Side-chain choices for a minibinder against Nitrosomonadales cytochrome C

This site on cytochrome C from Nitrosomonadales asks a binder to match several kinds of chemistry at once. A helical stretch mixes positive charges with hydrophobic and polar side chains, a glycine-rich loop offers mostly backbone, and another loop is acidic.

Target sequence: MKQLITLFLVTTALSFVSATYAAPVQFVDTQEGKPMKIDAALFDTDQSKKFLETGNNPYIGNAEAAARGKKVFQLYSCTQCHGGNAQGQTGPGLVGPNFHYAKNATDKGMFETIWHGTNGGMGAKGKGLMDPTDADNGMTPDEVLKVIAWLRSGAK

Starting binder, 90 residues: SEREISHLLKNFSDKDIREAMRERKKVADKFADSKDVRKAFKKEMKAFNDLLDARKKGEPIEVKKAALREVIRQDNKYIRQLRKADDAQQ

The predicted pose of the binder on its target:
Amino acid sequence: MKQLITLFLVTTALSFVSATYAAPVQFVDTQEGKPMKIDAALFDTDQSKKFLETGNNPYIGNAEAAARGKKVFQLYSCTQCHGGNAQGQTGPGLVGPNFHYAKNATDKGMFETIWHGTNGGMGAKGKGLMDPTDADNGMTPDEVLKVIAWLRSGAK
Amino acid sequence: SEREISHLLKNFSDKDIREAMRERKKVADKFADSKDVRKAFKKEMKAFNDLLDARKKGEPIEVKKAALREVIRQDNKYIRQLRKADDAQQ
Repeated sequence: MKQLITLFLVTTALSFVSATYAAPVQFVDTQEGKPMKIDAALFDTDQSKKFLETGNNPYIGNAEAAARGKKVFQLYSCTQCHGGNAQGQTGPGLVGPNFHYAKNATDKGMFETIWHGTNGGMGAKGKGLMDPTDADNGMTPDEVLKVIAWLRSGAK
Repeated sequence: SEREISHLLKNFSDKDIREAMRERKKVADKFADSKDVRKAFKKEMKAFNDLLDARKKGEPIEVKKAALREVIRQDNKYIRQLRKADDAQQ
């Protein structure tokens, strides 16, 4: 009797834990504040999955990730509008503390801005959005997080 | 988008265009051993020069918009080649 009850309770507890998994963070575009969906399969690294679950960027303070983020910033043409040190040029400075879009002070907000673009002069940079002729072209979520890590490091 | 194109044409001066071209060259120089990167860079520079020429000639707004759309299209192709070359170096 007691062993059957204990086994039943353990089974019930495991089922309950399964049912309480965290939902992905809800993304909103910077243009109009509308919900946007990003294919969860694109969050294909442990760090990008943690960001998807929490809205926090695990790469903050990671020098290796920041160094990769600097390279990605150059590859995806960010320097032509924001300058080589993200100091601002035709586009705004990205280091802060003052941001053109206030939400960019948060890692989630800056991710949304880079991914989907703005209603100003910046187009979407996210994979599947950046290039209408090549859906594989564009930044992955992991790459965006590394760019953000570089920007938060002071963009040197 | 049409809003992006209109914004860029209004706010992106000839000086800004030339600075953008210089920044893209700095990146291309890092991948100078890639024939595909060099080819894509040349195509993008042609698109930038066509935009500058359309602006200098005072072409109609729709011609300038089309030239800017071509710059964006070529920059996306250039990014694709840069990404391939970077992956090969890893």

The binder's first helix lies against the glycine-rich loop, its second runs past target Gln74 and Gln80, and its fourth spans the surface from target Arg68 to Asp134. All structures and changes in binding are computational predictions, unconfirmed by measurement. Each trial mutates the best design so far and is compared with it, and mutations carry forward only where stated.

Trial 1. Ala20Thr, in the second helix, is expected to reduce affinity sharply. Both side chains rest against target Gln80, but with threonine, binder Arg24 and Val27 lose their contacts with target Gln74, and binder Asp75 loses its hydrogen bond to target Ser77. The branched side chain probably crowds a close-fitting spot.

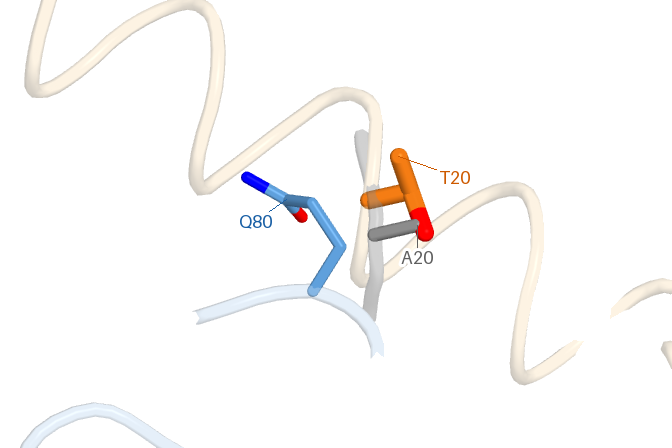
Ala20Thr beside target Gln80, with the old side chain gray, the new one orange and target residues blue. Dashes in these pictures mark polar contacts in a single prediction; a bond that most other predictions lack is treated as absent in the text.

Trial 2. Lys30His, further along that helix, ranks about the same. The hydrogen bond to target Gln74 disappears and histidine finds no lasting partner, while binder Arg24 gains a bond to the backbone of target Leu75. The lysine's bond seems either minor or easily offset.

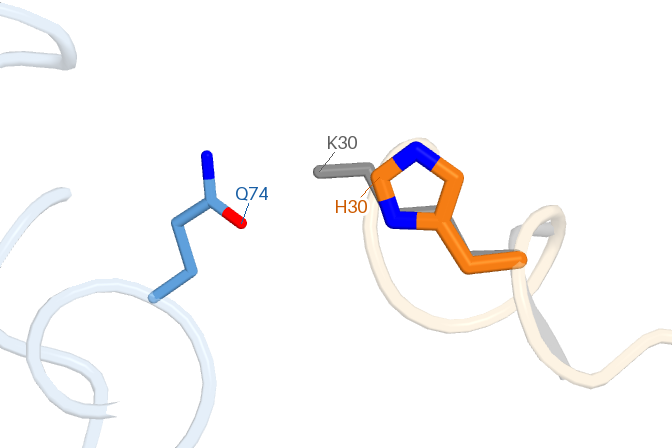
Lys30His beside target Gln74.

Trial 3. Glu4Asn, in the first helix, is expected to enhance affinity and is carried forward. Glutamate merely rests on target Gly121, whereas asparagine hydrogen-bonds to the backbone of target Thr118, Gly120, Gly121 and Met122 and touches Asn119. Binder His7 also gains a backbone bond to target Gly120. An amide can donate hydrogen bonds as well as accept them, which probably suits exposed backbone better than a carboxylate does.

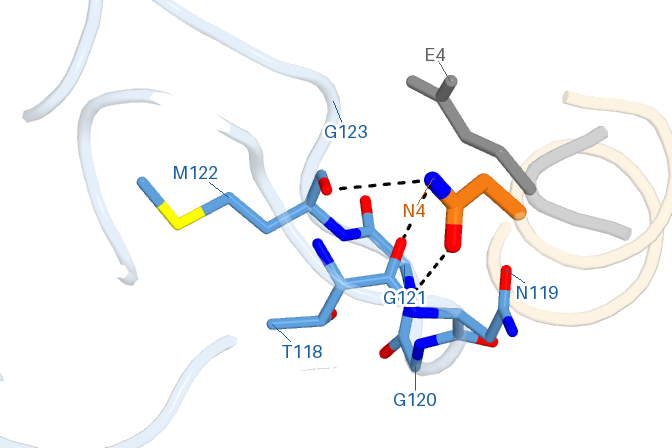
Glu4Asn with the target loop from Thr118 to Gly123.

Trial 4. Arg3Trp leaves predicted affinity essentially unchanged. Near the start of the first helix, the indole lies against target Asn119 as arginine did, and the extra bulk finds no new partner.

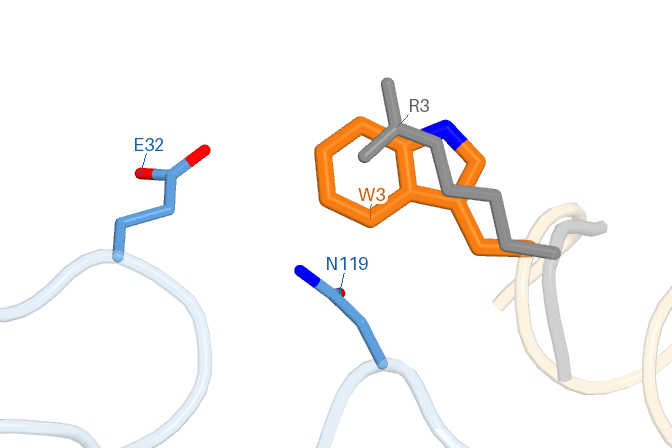
Arg3Trp with target Glu32 and Asn119.

Trial 5. Glu19Phe, in the second helix, ranks higher and joins the best design so far. Glutamate only grazes target Gln89, while the ring settles against target Gln80, Gly83 and Gln89. A large uncharged side chain plausibly covers this polar but neutral patch without the cost of burying a charge.

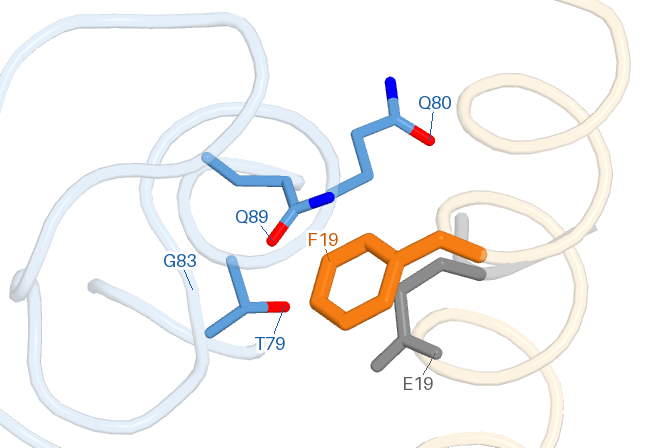
Glu19Phe with target Thr79, Gln80, Gly83 and Gln89.

Trial 6. Arg80Lys, in the fourth helix, is expected neither to help nor to hurt. Lysine preserves the salt bridge to target Asp134 and the contact with Asn137, as befits an exchange of long, positive side chains.

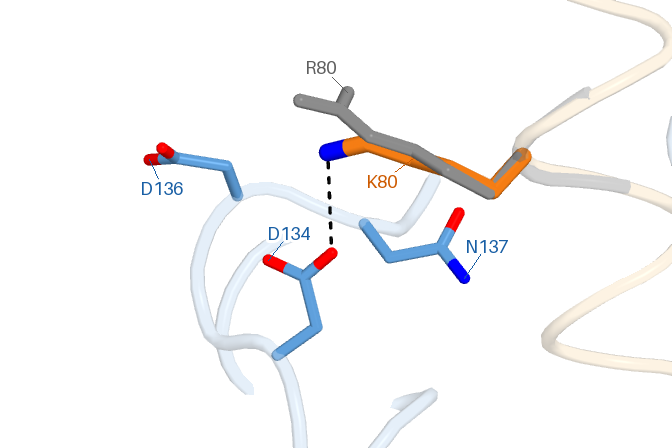
Arg80Lys with target Asp134, Asp136 and Asn137.

Trial 7. Phe31Val and Leu82Asp together rank far lower. The original residues, in the second and fourth helices, both lean on target Leu75. Valine now meets target Gln74 instead, while aspartate stays against Leu75 and forms salt bridges with target Arg68 and Lys71. The binder shifts, and its first helix loses contacts with target Thr118 and Asn119. Losing hydrophobic cover over Leu75 probably outweighs the new charge pairs, though neither mutation can be blamed alone.

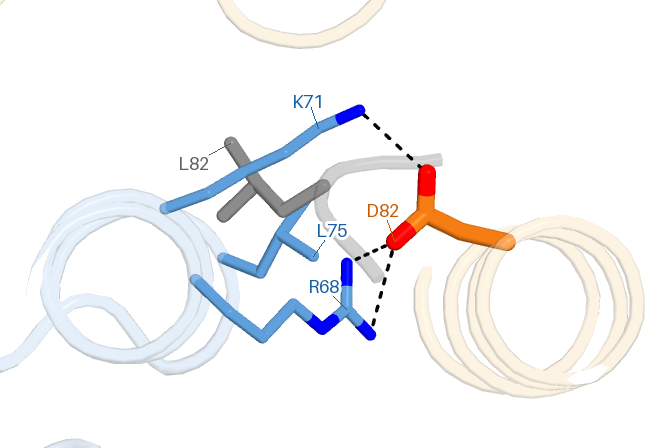
Leu82Asp with target Arg68, Lys71 and Leu75, the old binder overlaid on the new pose.

Trial 8. Asn11Asp makes no appreciable difference to the ranking. Either residue, in the first helix, only brushes target Thr90. Binder His7 moves its backbone bond from target Gly120 to Asn119 and leaves Gly121, while binder Asp16 gains a bond to target Gln89, with no apparent net benefit.

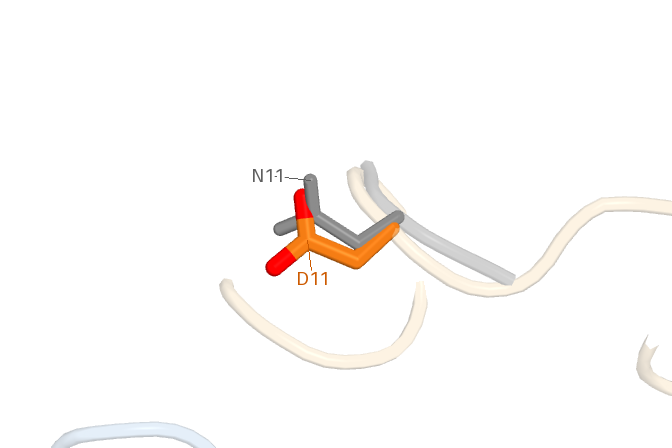
Asn11Asp, with no target residue near enough to draw.

Trial 9. Phe12Val is expected to leave affinity about where it is. From the loop after the first helix, phenylalanine contacts target Cys81 and Thr90, whereas valine hardly reaches Thr90. The ring's contacts appear to contribute little.

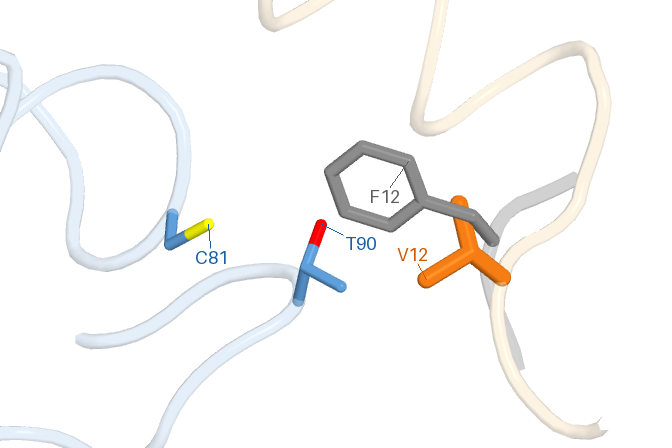
Phe12Val with target Cys81 and Thr90.

Trial 10. Lys30Gly with Arg80Leu ranks level with the best design so far. Glycine gives up the hydrogen bond to target Gln74, and leucine loses the salt bridge to target Asp134 while still touching Asn137. Neither polar link seems essential, perhaps because water competes for both.

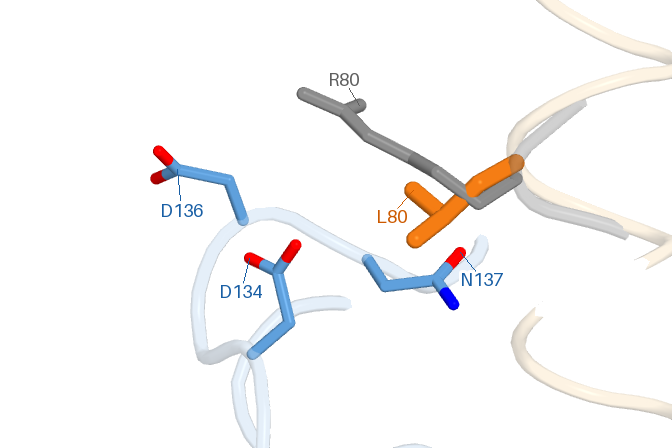
Arg80Leu with target Asp134, Asp136 and Asn137.

Trial 11. Leu8Asn, in the first helix, has little predicted effect on affinity. Asparagine keeps leucine's contact with target Gly121 and adds a hydrogen bond to its backbone. That bond may only repay the cost of stripping water from the amide.

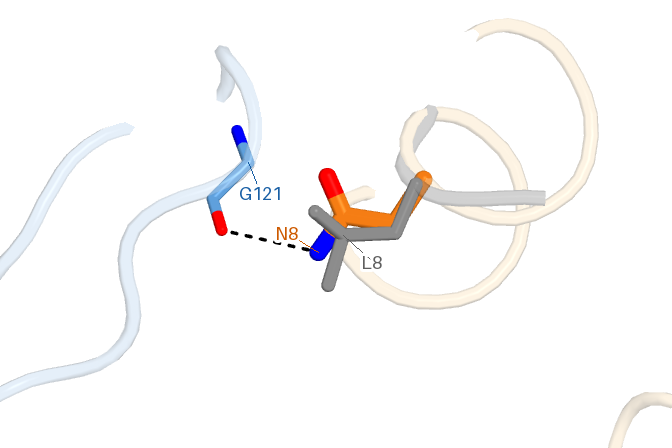
Leu8Asn beside target Gly121.

Trial 12. Arg3Lys ranks much the same. Lysine rests on target Asn119, as do arginine and tryptophan, suggesting that this contact depends little on side-chain chemistry.

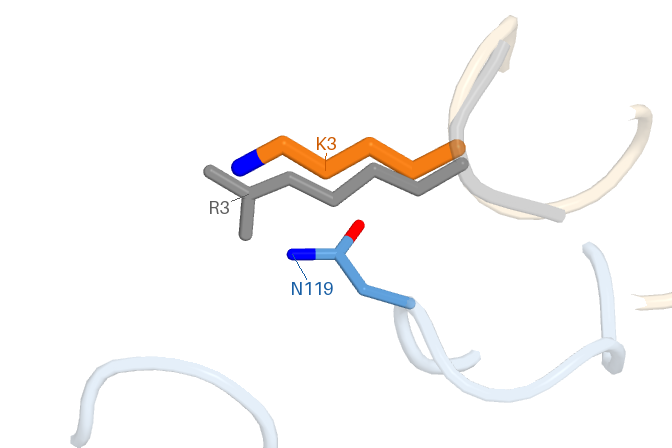
Arg3Lys beside target Asn119.

Trial 13. Phe12Gln and Phe19Leu together bring no clear change in expected affinity. Glutamine keeps target Thr90 but loses Cys81, and leucine keeps target Gln89 but loses Gln80 and Gly83. Binder Glu23 and Arg24 also leave target Gln80, and binder Asn76 loses its bond to target Met130. These losses do not explain the level result, although leucine may supply enough hydrophobic bulk at position 19.

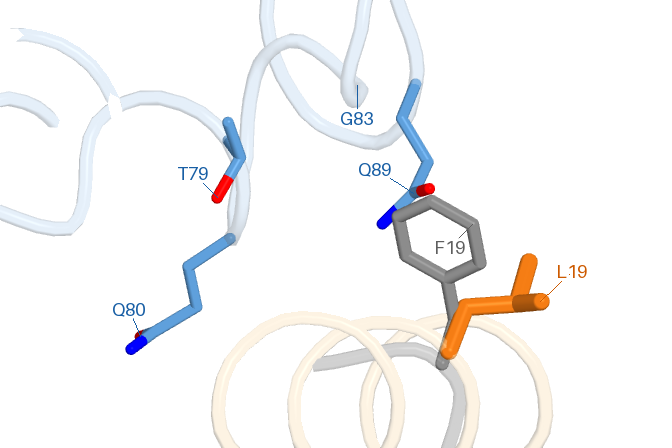
Phe19Leu with target Thr79, Gln80, Gly83 and Gln89.

Trial 14. His7Tyr, in the first helix, ranks neither higher nor lower. Tyrosine still lies over target Gly120 and Gly121 but lacks histidine's bond to the Gly120 backbone. A flat ring may be enough here.

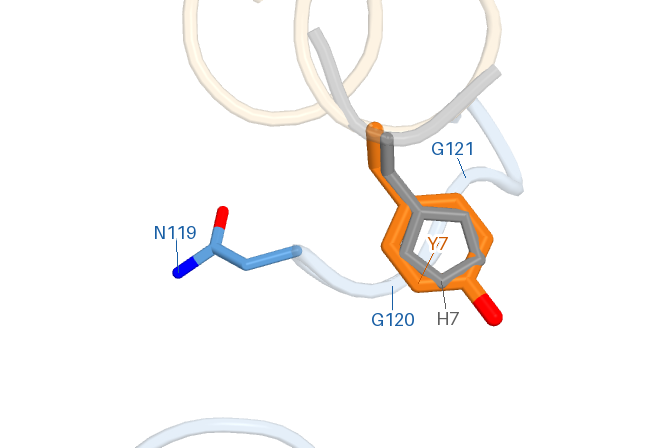
His7Tyr with target Asn119, Gly120 and Gly121.

Trial 15. Asn4Arg with Asn76Tyr is expected to hold affinity steady. Of asparagine's backbone bonds, arginine retains only that to target Gly121; it also touches Gly123 and approaches the positive target Lys125. Binder His7 loses its bond to target Gly120. In the fourth helix, tyrosine keeps the bonds to target Met130 and Asn137 and extends its packing from Asp131 to Met130 and Pro132. Gains there may offset losses at position 4, or arginine may be an adequate donor; the pair cannot distinguish these explanations.

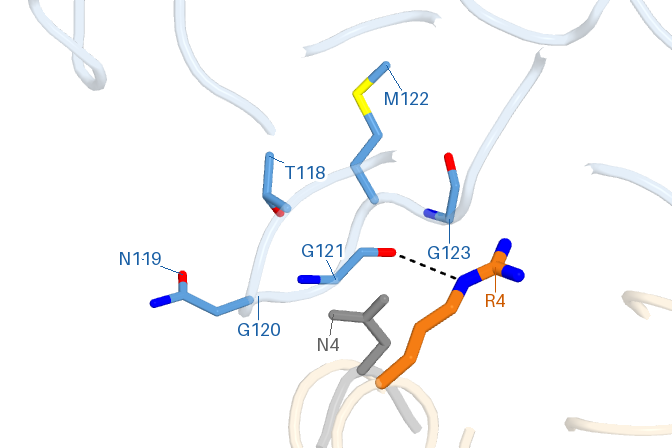
Asn4Arg with the target loop from Thr118 to Gly123.

Trial 16. Phe19Tyr leaves the ranking as it is. The ring covers the same target residues, Gln80, Gly83 and Gln89, and the added hydroxyl makes no new hydrogen bond to the target.

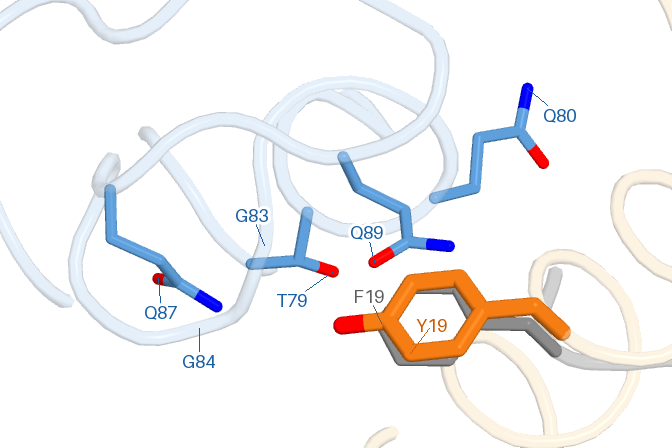
Phe19Tyr with target residues including Gln80, Gly83, Gln87 and Gln89.

Trial 17. Arg24Ala and Gln90Arg together are expected to help, and both are kept. In the second helix, alanine surrenders hydrogen bonds to target Ser77 and the Gln74 backbone but still touches Gln80. At the binder's C-terminus, arginine lies against target Arg68, which glutamine scarcely reached, despite their like charges. Binder Asp16 and Asp75 gain bonds to target Gln89 and Gln80 respectively, and binder Ile79 meets target Ser77, while binder His7 and Leu8 lose contacts with the glycine-rich loop. The smaller residue at 24 may let the helices seat better, but neither mutation is tested alone.

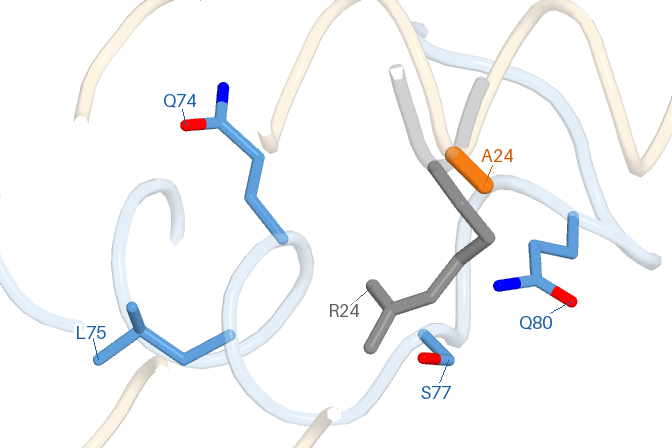
Arg24Ala with target Gln74, Leu75, Ser77 and Gln80.

The best design overall carries Glu4Asn, Glu19Phe, Arg24Ala and Gln90Arg. It ranks far higher than the start, and its interface is predicted with confidence.

Final sequence: SERNISHLLKNFSDKDIRFAMREAKKVADKFADSKDVRKAFKKEMKAFNDLLDARKKGEPIEVKKAALREVIRQDNKYIRQLRKADDAQR

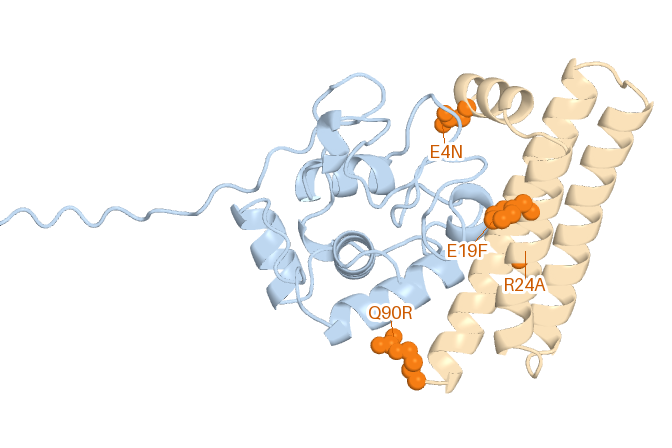
The final complex, with the target pale blue, the binder pale orange and side chains that differ from the start as orange spheres.

The predictions favor a hydrogen-bond donor such as asparagine at binder position 4, facing the backbone of the glycine-rich loop, and a large uncharged residue at 19 near target Gln89. Phenylalanine and tyrosine serve equally there, and leucine is tolerated in a paired trial. They also favor alanine at 20 and, as a pair, alanine at 24 with arginine at 90.

Binder Phe31 and Leu82 appear best kept large and hydrophobic over target Leu75. Nearby in the model, binder Asp75 bonds to target Ser77 and Gln80, binder Ile79 and Arg83 engage target Tyr76, and binder Asp86 pairs with target Arg68 and Lys71, though these positions are untested. Binder positions 3, 7, 8, 11, 12, 30 and 80 tolerate the substitutions tried, without gain. The predictions argue against glutamate at 4 or 19, a branched residue like threonine at 20, and trading the hydrophobic contacts around target Leu75 for salt bridges.